A nanobody against a Tsi6 domain-containing protein

A helical surface that mixes charged and nonpolar side chains poses a chemical problem: a binder must cover the hydrophobic groups without stripping water from charges it cannot compensate. The target here, a Tsi6 domain-containing protein from Gammaproteobacteria, presented such a surface to a 115-residue nanobody.

Target sequence: MDYRMLAECSDTAIKKIFQQINDEGSSEVLESIKQQMIFIRDNALEGKNPALALEAGRQFTYGILASREFASPKELELKEYIDKVSRVLDDD

Starting nanobody: EVQLVESGGGLVQAGESLRLSCAASGSISDYLTVGWYRQPPGKQREGVAAITFLDLTKYAESVKGRFAISKANAKNTVYLQMNSLRPEDTAVYYCKVLDRPKDYWGQGTQVTVSS

Predicted complex (target, then binder):
């Protein structure tokens, strides 16, 4: 796990989510994805694997939420940043 | 191996200030997080302040507004400015760095605040 890269890309995604909220307004989907990115970033900054830091039986949902709910050009651009977080998080 | 050397501790009166320094042997910009912990007499070690490589800071509630963490990357040094000191701030203060999956600790510096 590249914890530095995970922290960097999740922090970038958070900033892009704030920009999306400012540009097109907030939603429950954006708030949920934002909180998941904050959780990933904060665990990575502590050198902890975020997937292992979840409560037992829980899984991240941000990928499904983005794939299902994002449609606008700005949302699809944001999805690229979120997809990078998934690639780093899933890279052993 | 990361080596850490704390300095700046001592005996002060309540209400006074101290600045702790932690000199690191490696490049401080390479660490995920650098911070200060303290161990009060007869108590467990507790977190005081931390600063990340993204310049995000975190403080224990008991020190917010009184303590400030900072770093000087060019000097490989982390600072803890401690203002408005109280007797309950008396502790051994430890510098800690997170270098990938491993924590490294300094030997500690004693801070004693008399009433």
């Amino acid at each position: 796990m590249d914890y530095r890269m995970l922290a960097e890309c999740s922090d970038t995604a958070i900033k892009k989510i704030f920009q999306q909220i400012n540009d097109e307004g907030s939603s429950e989907v954006l708030e949920s994805i934002k909180q998941q990115m904050i959780f990933i970033r904060d665990n990575a900054l502590e050198g902890k694997n975020p997937a292992l830091a979840l409560e037992a039986g829980r899984q991240f949902t941000y990928g499904i939420l983005a794939s299902r709910e994002f449609a606008s050009p700005k949302e699809l651009e944001l999805k690229e940043y979120i997809d990078k977080v998934s690639r780093v998080l899933d890279d052993d | 191996e990361v080596q850490l050397v704390e300095s700046g501790g001592g005996l002060v009166q309540a209400g006074e200030s101290l600045r702790l320094s932690c000199a690191a042997s490696g490049s401080i910009s390479d660490y995920l997080t650098v911070g200060w912990y303290r161990q009060p007499p007869g108590k467990q070690r507790e977190g005081v302040a931390a600063i990340t490589f993204l310049d995000l800071t975190k403080y224990a509630e008991s020190v917010k507004g009184r303590f400030a963490i900072s770093k000087a990357n060019a000097k490989n040094t982390v600072y803890l400015q401690m203002n408005s000191l109280r007797p309950e701030d008396t502790a051994v203060y430890y510098c800690k760095v997170l270098d990938r999956p491993k924590d490294y600790w300094g030997q500690g510096t004693q801070v004693t605040v008399s009433s």

Numbering runs sequentially along each chain, without an antibody scheme. All structures and outcomes below were computed, and none was checked by experiment.

The site comprised target Y3, R4, A7, E8, D11, R41, A44, L45 and E46, all helical, and G47 in a loop. Each variant was made from, and compared with, the best design so far, called the parent. Changed positions always belong to the nanobody.

1. The first change was L to V at position 98 in CDR3, where leucine packed against target E46. The modelled interface improved, and this variant became the parent. Valine kept that contact, while binder L32 gained one with target L45. The shorter side chain may have let the neighbouring loops settle closer.

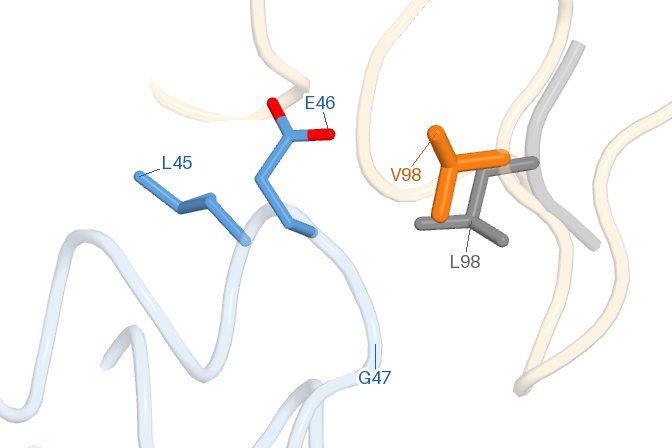
L to V at position 98 beside target L45, E46 and G47, with the old side chain gray, the new one orange and target residues blue. The close-ups each come from a single predicted structure, whose polar contacts are dashed; the text counts only contacts that most of the models share.

2. S to F at position 29 in CDR1 was combined with F to L at position 53 in CDR2. Binder S29 made a backbone hydrogen bond to target R4, and F53 lay against target R4, A7, E8 and L45. The variant was predicted to bind far more weakly. F29 only grazed R4 and L53 retained only L45, so either loss could have been responsible.

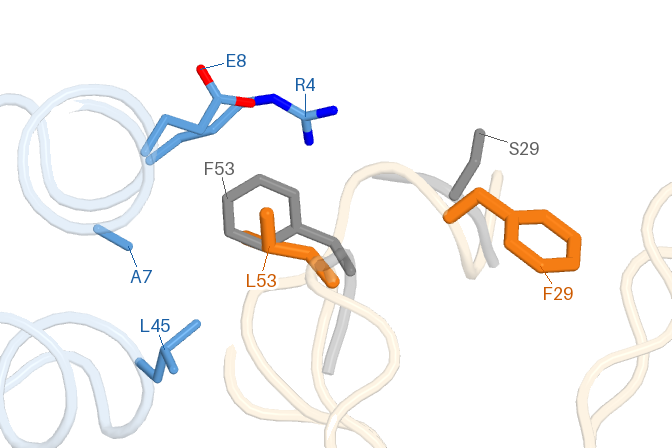
S to F at position 29 and F to L at position 53, with target R4, A7, E8 and L45.

3. Y to F at position 31 removed the hydroxyl from a CDR1 residue that only brushed target R4. The change was predicted to be harmless, without benefit, and the parent was kept. Phenylalanine was equally peripheral, suggesting that the hydroxyl contributed little.

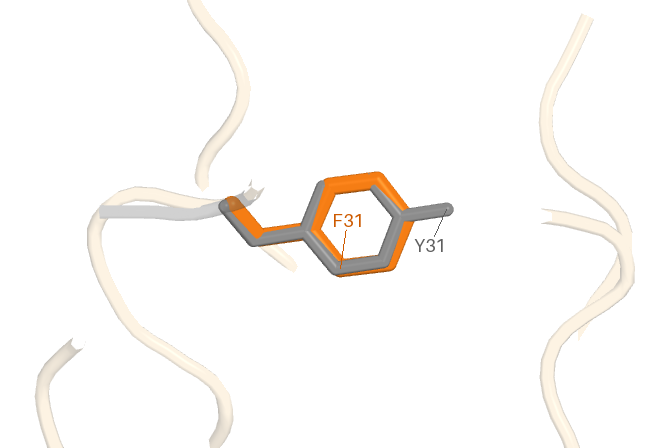
Y to F at position 31, with no target residue near enough to be drawn.

4. In CDR3, R to L at position 100 accompanied P to L at position 101. The arginine rested on target Y3, and the proline lay at the fringe of target Y3 and G47. The modelled interface deteriorated sharply. No reliable binding arrangement emerged; losing proline's constraint on the loop was one possible cause.

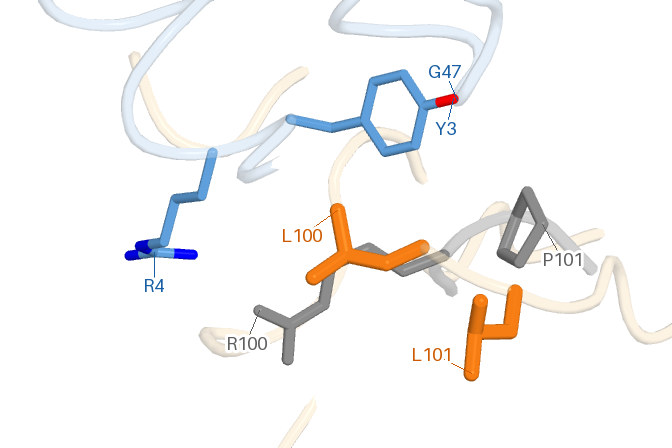
R to L at position 100 and P to L at position 101, overlaid on the parent's pose, with target Y3, R4 and G47.

5. D to R at position 99, which had no persistent target contact, was paired with R to G at position 100, which packed on target Y3. Together they were predicted to be helpful, and both were carried forward. R99 also made no lasting contact and G100 only skimmed target Y3 and G47, but binder P101 now packed against Y3. Glycine may have allowed the loop to present proline to the aromatic ring, although the two changes were not separated here.

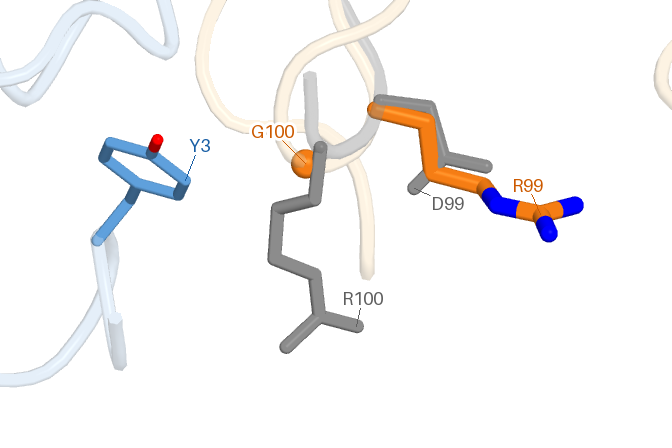
D to R at position 99 and R to G at position 100, with target Y3.

6. This variant carried D to T at position 30, marginally touching target R4, and P to V at position 101, which lay on target Y3. The pair was predicted to be very harmful. The nanobody could not be placed with confidence, perhaps because valine reproduced neither proline's ring nor its backbone restraint.

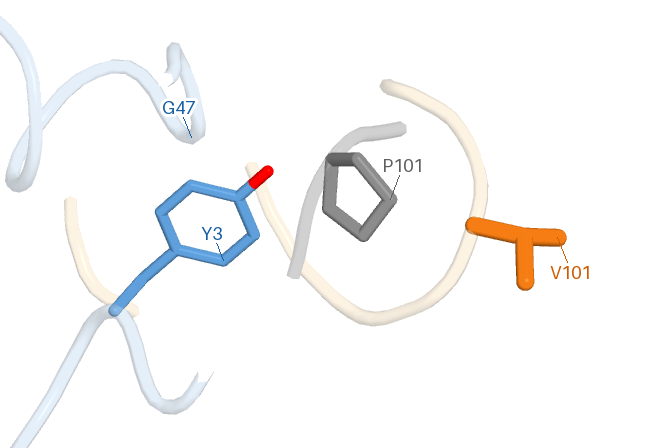
P to V at position 101, overlaid on the parent's pose, with target Y3 and G47.

7. F to G at position 53 came with L to V at position 54. Phenylalanine spanned target R4, A7, E8 and L45, and leucine covered target A7 and D11. Predicted binding weakened greatly, and no dependable pose remained. Shrinking both residues probably removed much of CDR2's nonpolar contact surface.

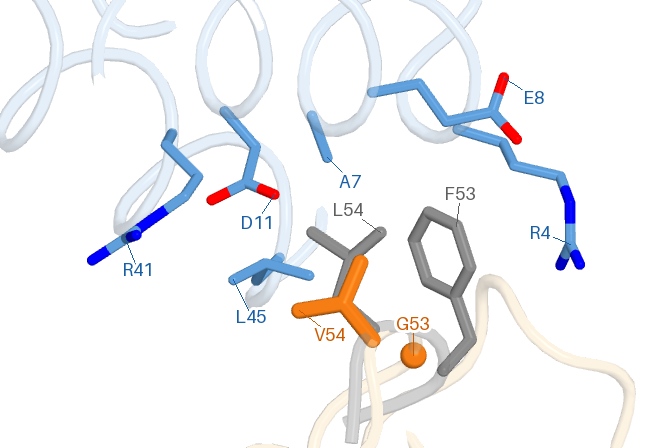
F to G at position 53 and L to V at position 54, overlaid on the parent's pose, with target R4, A7, E8, D11, R41 and L45.

8. F to Y at position 53 added a hydroxyl to the ring lying against target R4, A7, E8 and L45. The modelled interface deteriorated substantially. Tyrosine hydrogen-bonded to E8 and the R4 backbone and still packed on R4, E8 and L45, while binder L54 reached L45. The A7 contact disappeared, however, suggesting that the new bonds did not repay a shifted ring and the cost of desolvating the hydroxyl.

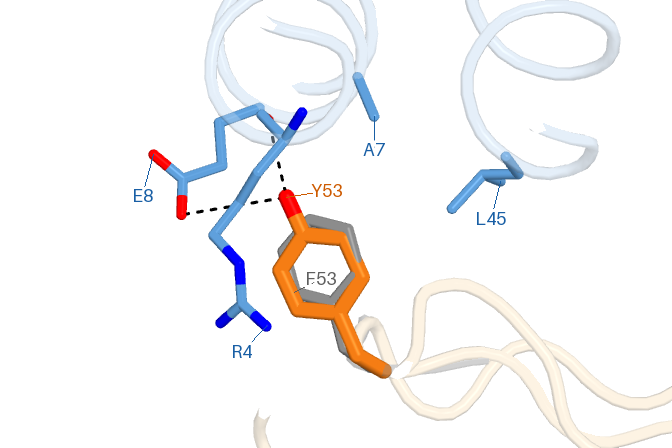
F to Y at position 53, with target R4, A7, E8 and L45.

9. D to Y at position 30, at the edge of target R4, was joined by F to E at position 53, where the ring met target R4, A7, E8 and L45. Much weaker binding was predicted, with no trustworthy pose. A carboxylate near target E8 and nonpolar side chains was plausibly unfavorable, although position 30 may also have contributed.

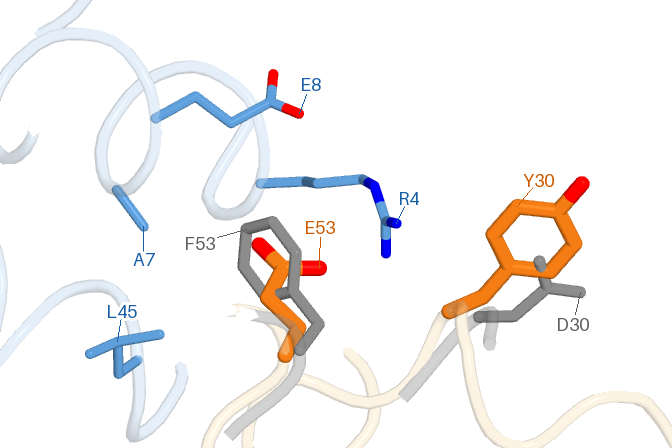
D to Y at position 30 and F to E at position 53, overlaid on the parent's pose, with target R4, A7, E8 and L45.

10. T to E at position 52 replaced a CDR2 residue that packed against target L45. This single change was predicted to be severely harmful. The complex had no well-defined arrangement, probably because a longer, charged side chain fitted poorly against leucine.

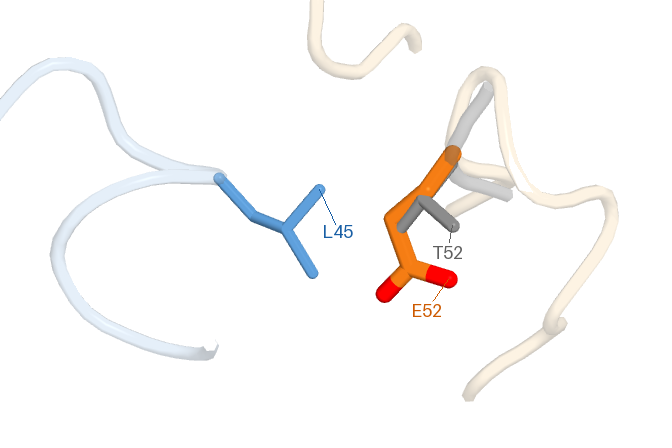
T to E at position 52, with target L45.

11. Y to K at position 31 and L to K at position 32 were made together in CDR1. Tyrosine scarcely touched target R4, whereas leucine contacted target Y3, R4 and L45. The modelled interface deteriorated badly, leaving the pose uncertain. The lysines may have repelled R4 while sacrificing nonpolar packing.

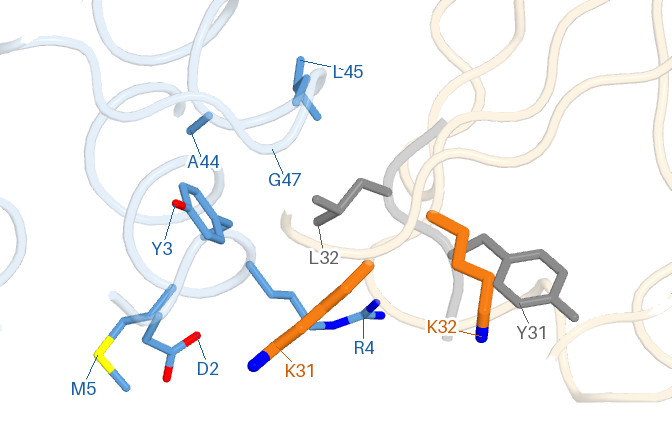
Y to K at position 31 and L to K at position 32, overlaid on the parent's pose, with target D2, Y3, R4, M5, A44, L45 and G47.

12. T to Q at position 33 was combined with P to G at position 101. Threonine hydrogen-bonded to the backbone of target L45, and proline rested on target Y3. The variant was predicted to bind much more weakly and had no credible pose. Glutamine may have been too long for that bond, or glycine too small and flexible to replace proline.

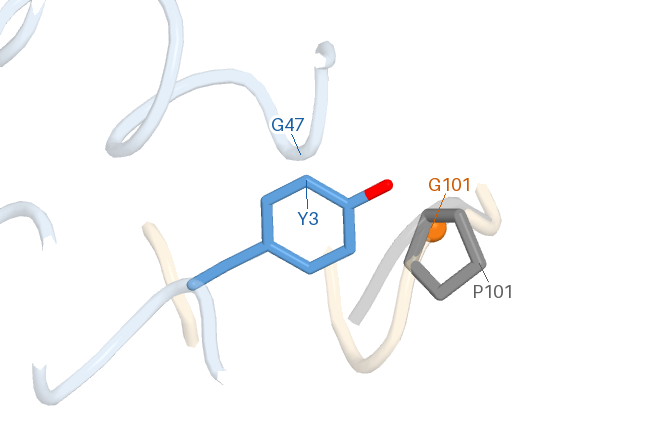
P to G at position 101, overlaid on the parent's pose, with target Y3 and G47.

13. F to W at position 53 enlarged the ring contacting target R4, A7, E8 and L45. The change was predicted to be strongly harmful. Tryptophan kept R4 and E8 but lost A7 and L45, though binder L54 picked up L45. The indole apparently could not sit where phenylalanine had.

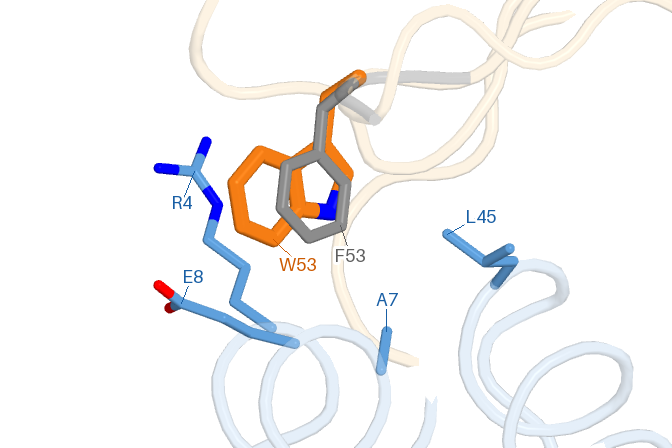
F to W at position 53, with target R4, A7, E8 and L45.

14. In CDR3, K to R at position 96 accompanied D to S at position 103. Lysine formed a salt bridge with target E46, while aspartate had no stable target contact. The variant was predicted to bind more tightly and became the parent. R96 preserved the bridge, and S103 remained out of steady contact. Arginine's broader charged group, or the removal of a negative charge, might have helped, but the contacts did not settle the question.

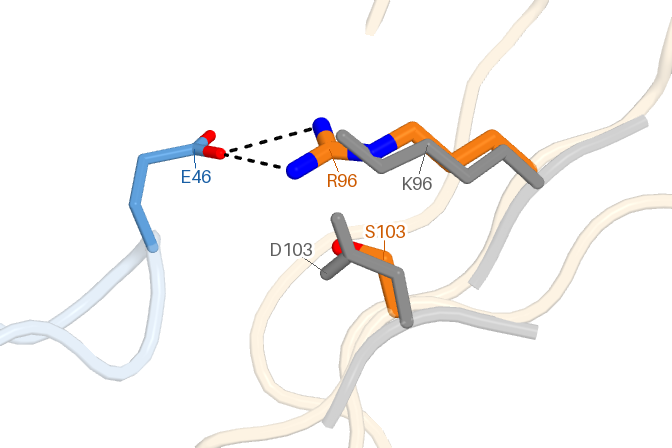
K to R at position 96 and D to S at position 103, with target E46.

15. G to R at position 100 restored the original residue where glycine lightly touched target Y3 and G47. The modelled interface deteriorated greatly. Arginine found no consistent contact, and the backbone hydrogen bond to target R4 passed from binder S29 to Y31. This isolated change supported a role for glycine, perhaps in permitting a particular loop shape.

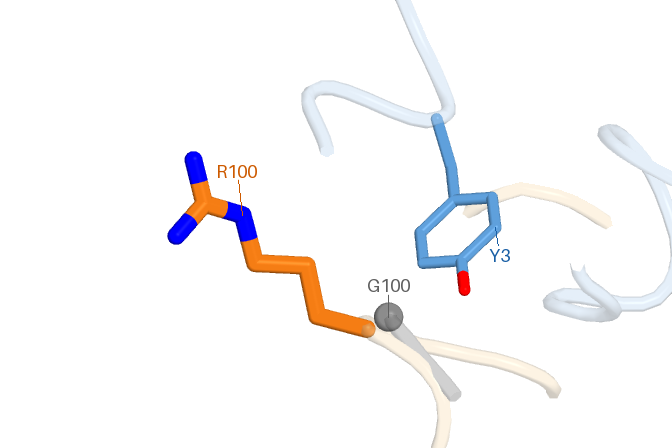
G to R at position 100, with target Y3.

16. F to L at position 53 was paired with L to S at position 54. The old residues covered target R4, A7, E8 and L45, and target A7 and D11, respectively. Far weaker binding was predicted. L53 retained E8 and L45, S54 hardly reached D11, and binder L56 lost target R41. The smaller side chains apparently loosened the fit across CDR2.

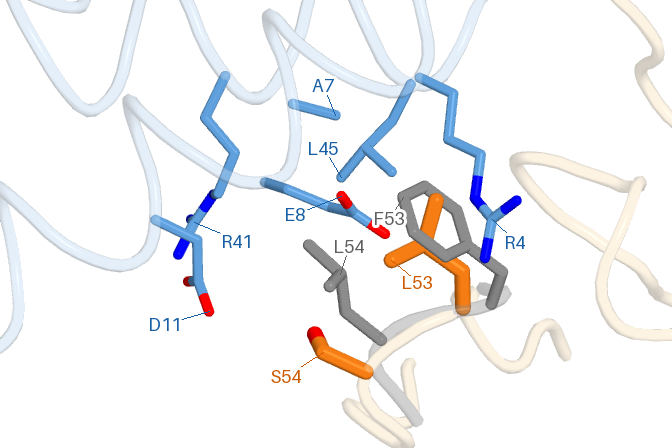
F to L at position 53 and L to S at position 54, with target R4, A7, E8, D11, R41 and L45.

17. F to Y at position 53 was made again, now alongside binder R96 and S103, with the old ring still on target R4, A7, E8 and L45. Once more it was predicted to be very harmful. Tyrosine again bonded to E8 and the R4 backbone but lost A7, reinforcing the inference that the ring's fit mattered more than added hydrogen bonds.

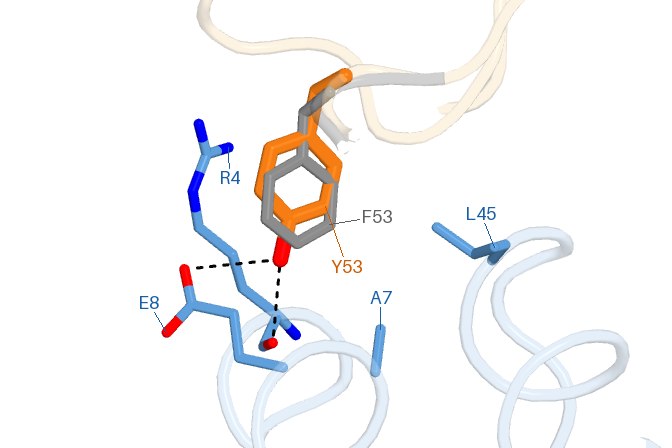
F to Y at position 53, with target R4, A7, E8 and L45.

18. G to V at position 100 introduced a branched side chain at the margin of target Y3 and G47. The modelled interface deteriorated considerably. Valine packed on Y3, but binder P101 no longer did, again suggesting that a side chain here disturbed the loop.

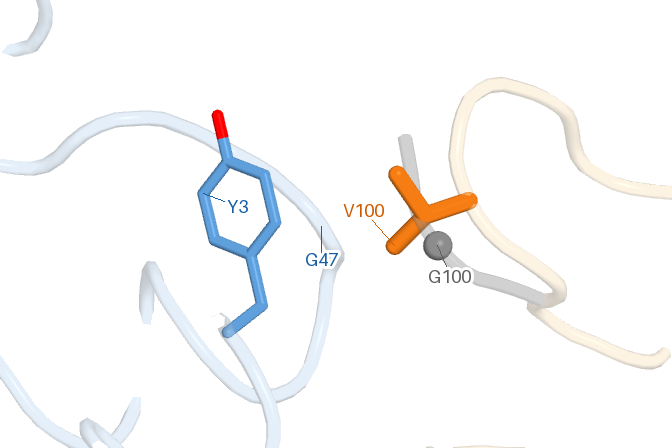
G to V at position 100, with target Y3 and G47.

The best design was variant 14, which carried R96, V98, R99, G100 and S103. It had a confidently modelled interface and was predicted to bind far more tightly than the starting nanobody.

Final nanobody: EVQLVESGGGLVQAGESLRLSCAASGSISDYLTVGWYRQPPGKQREGVAAITFLDLTKYAESVKGRFAISKANAKNTVYLQMNSLRPEDTAVYYCRVVRGPKSYWGQGTQVTVSS

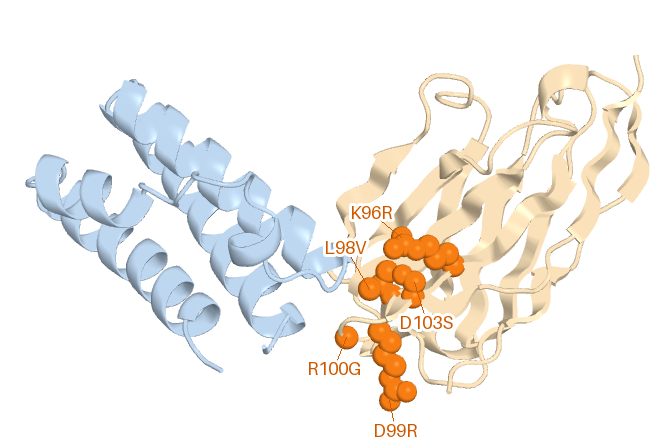
The final complex, with the target pale blue, the binder pale orange and side chains that differ from the start shown as orange spheres.

Overall, the predictions favored closely fitted, largely nonpolar packing, supported by a few polar contacts. Binder F53 spanned target R4, A7, E8 and L45, and neither tyrosine nor tryptophan could replace it. Around it, binder L32 covered target Y3, R4 and L45, T52 met L45, L54 covered A7 and D11, and L56 met R41. The small polar binder residues S29 and T33 supplied hydrogen bonds to target R4 and the L45 backbone. In CDR3, the favored arrangement placed positively charged R96 and compact V98 against target E46, with G100 preceding a P101 that rested on target Y3. The predictions argued against charge at position 52 and bulk at position 100 and, on evidence from paired changes only, against charge at 32 or 53, smaller residues at 53 and 54, and replacing the proline at 101.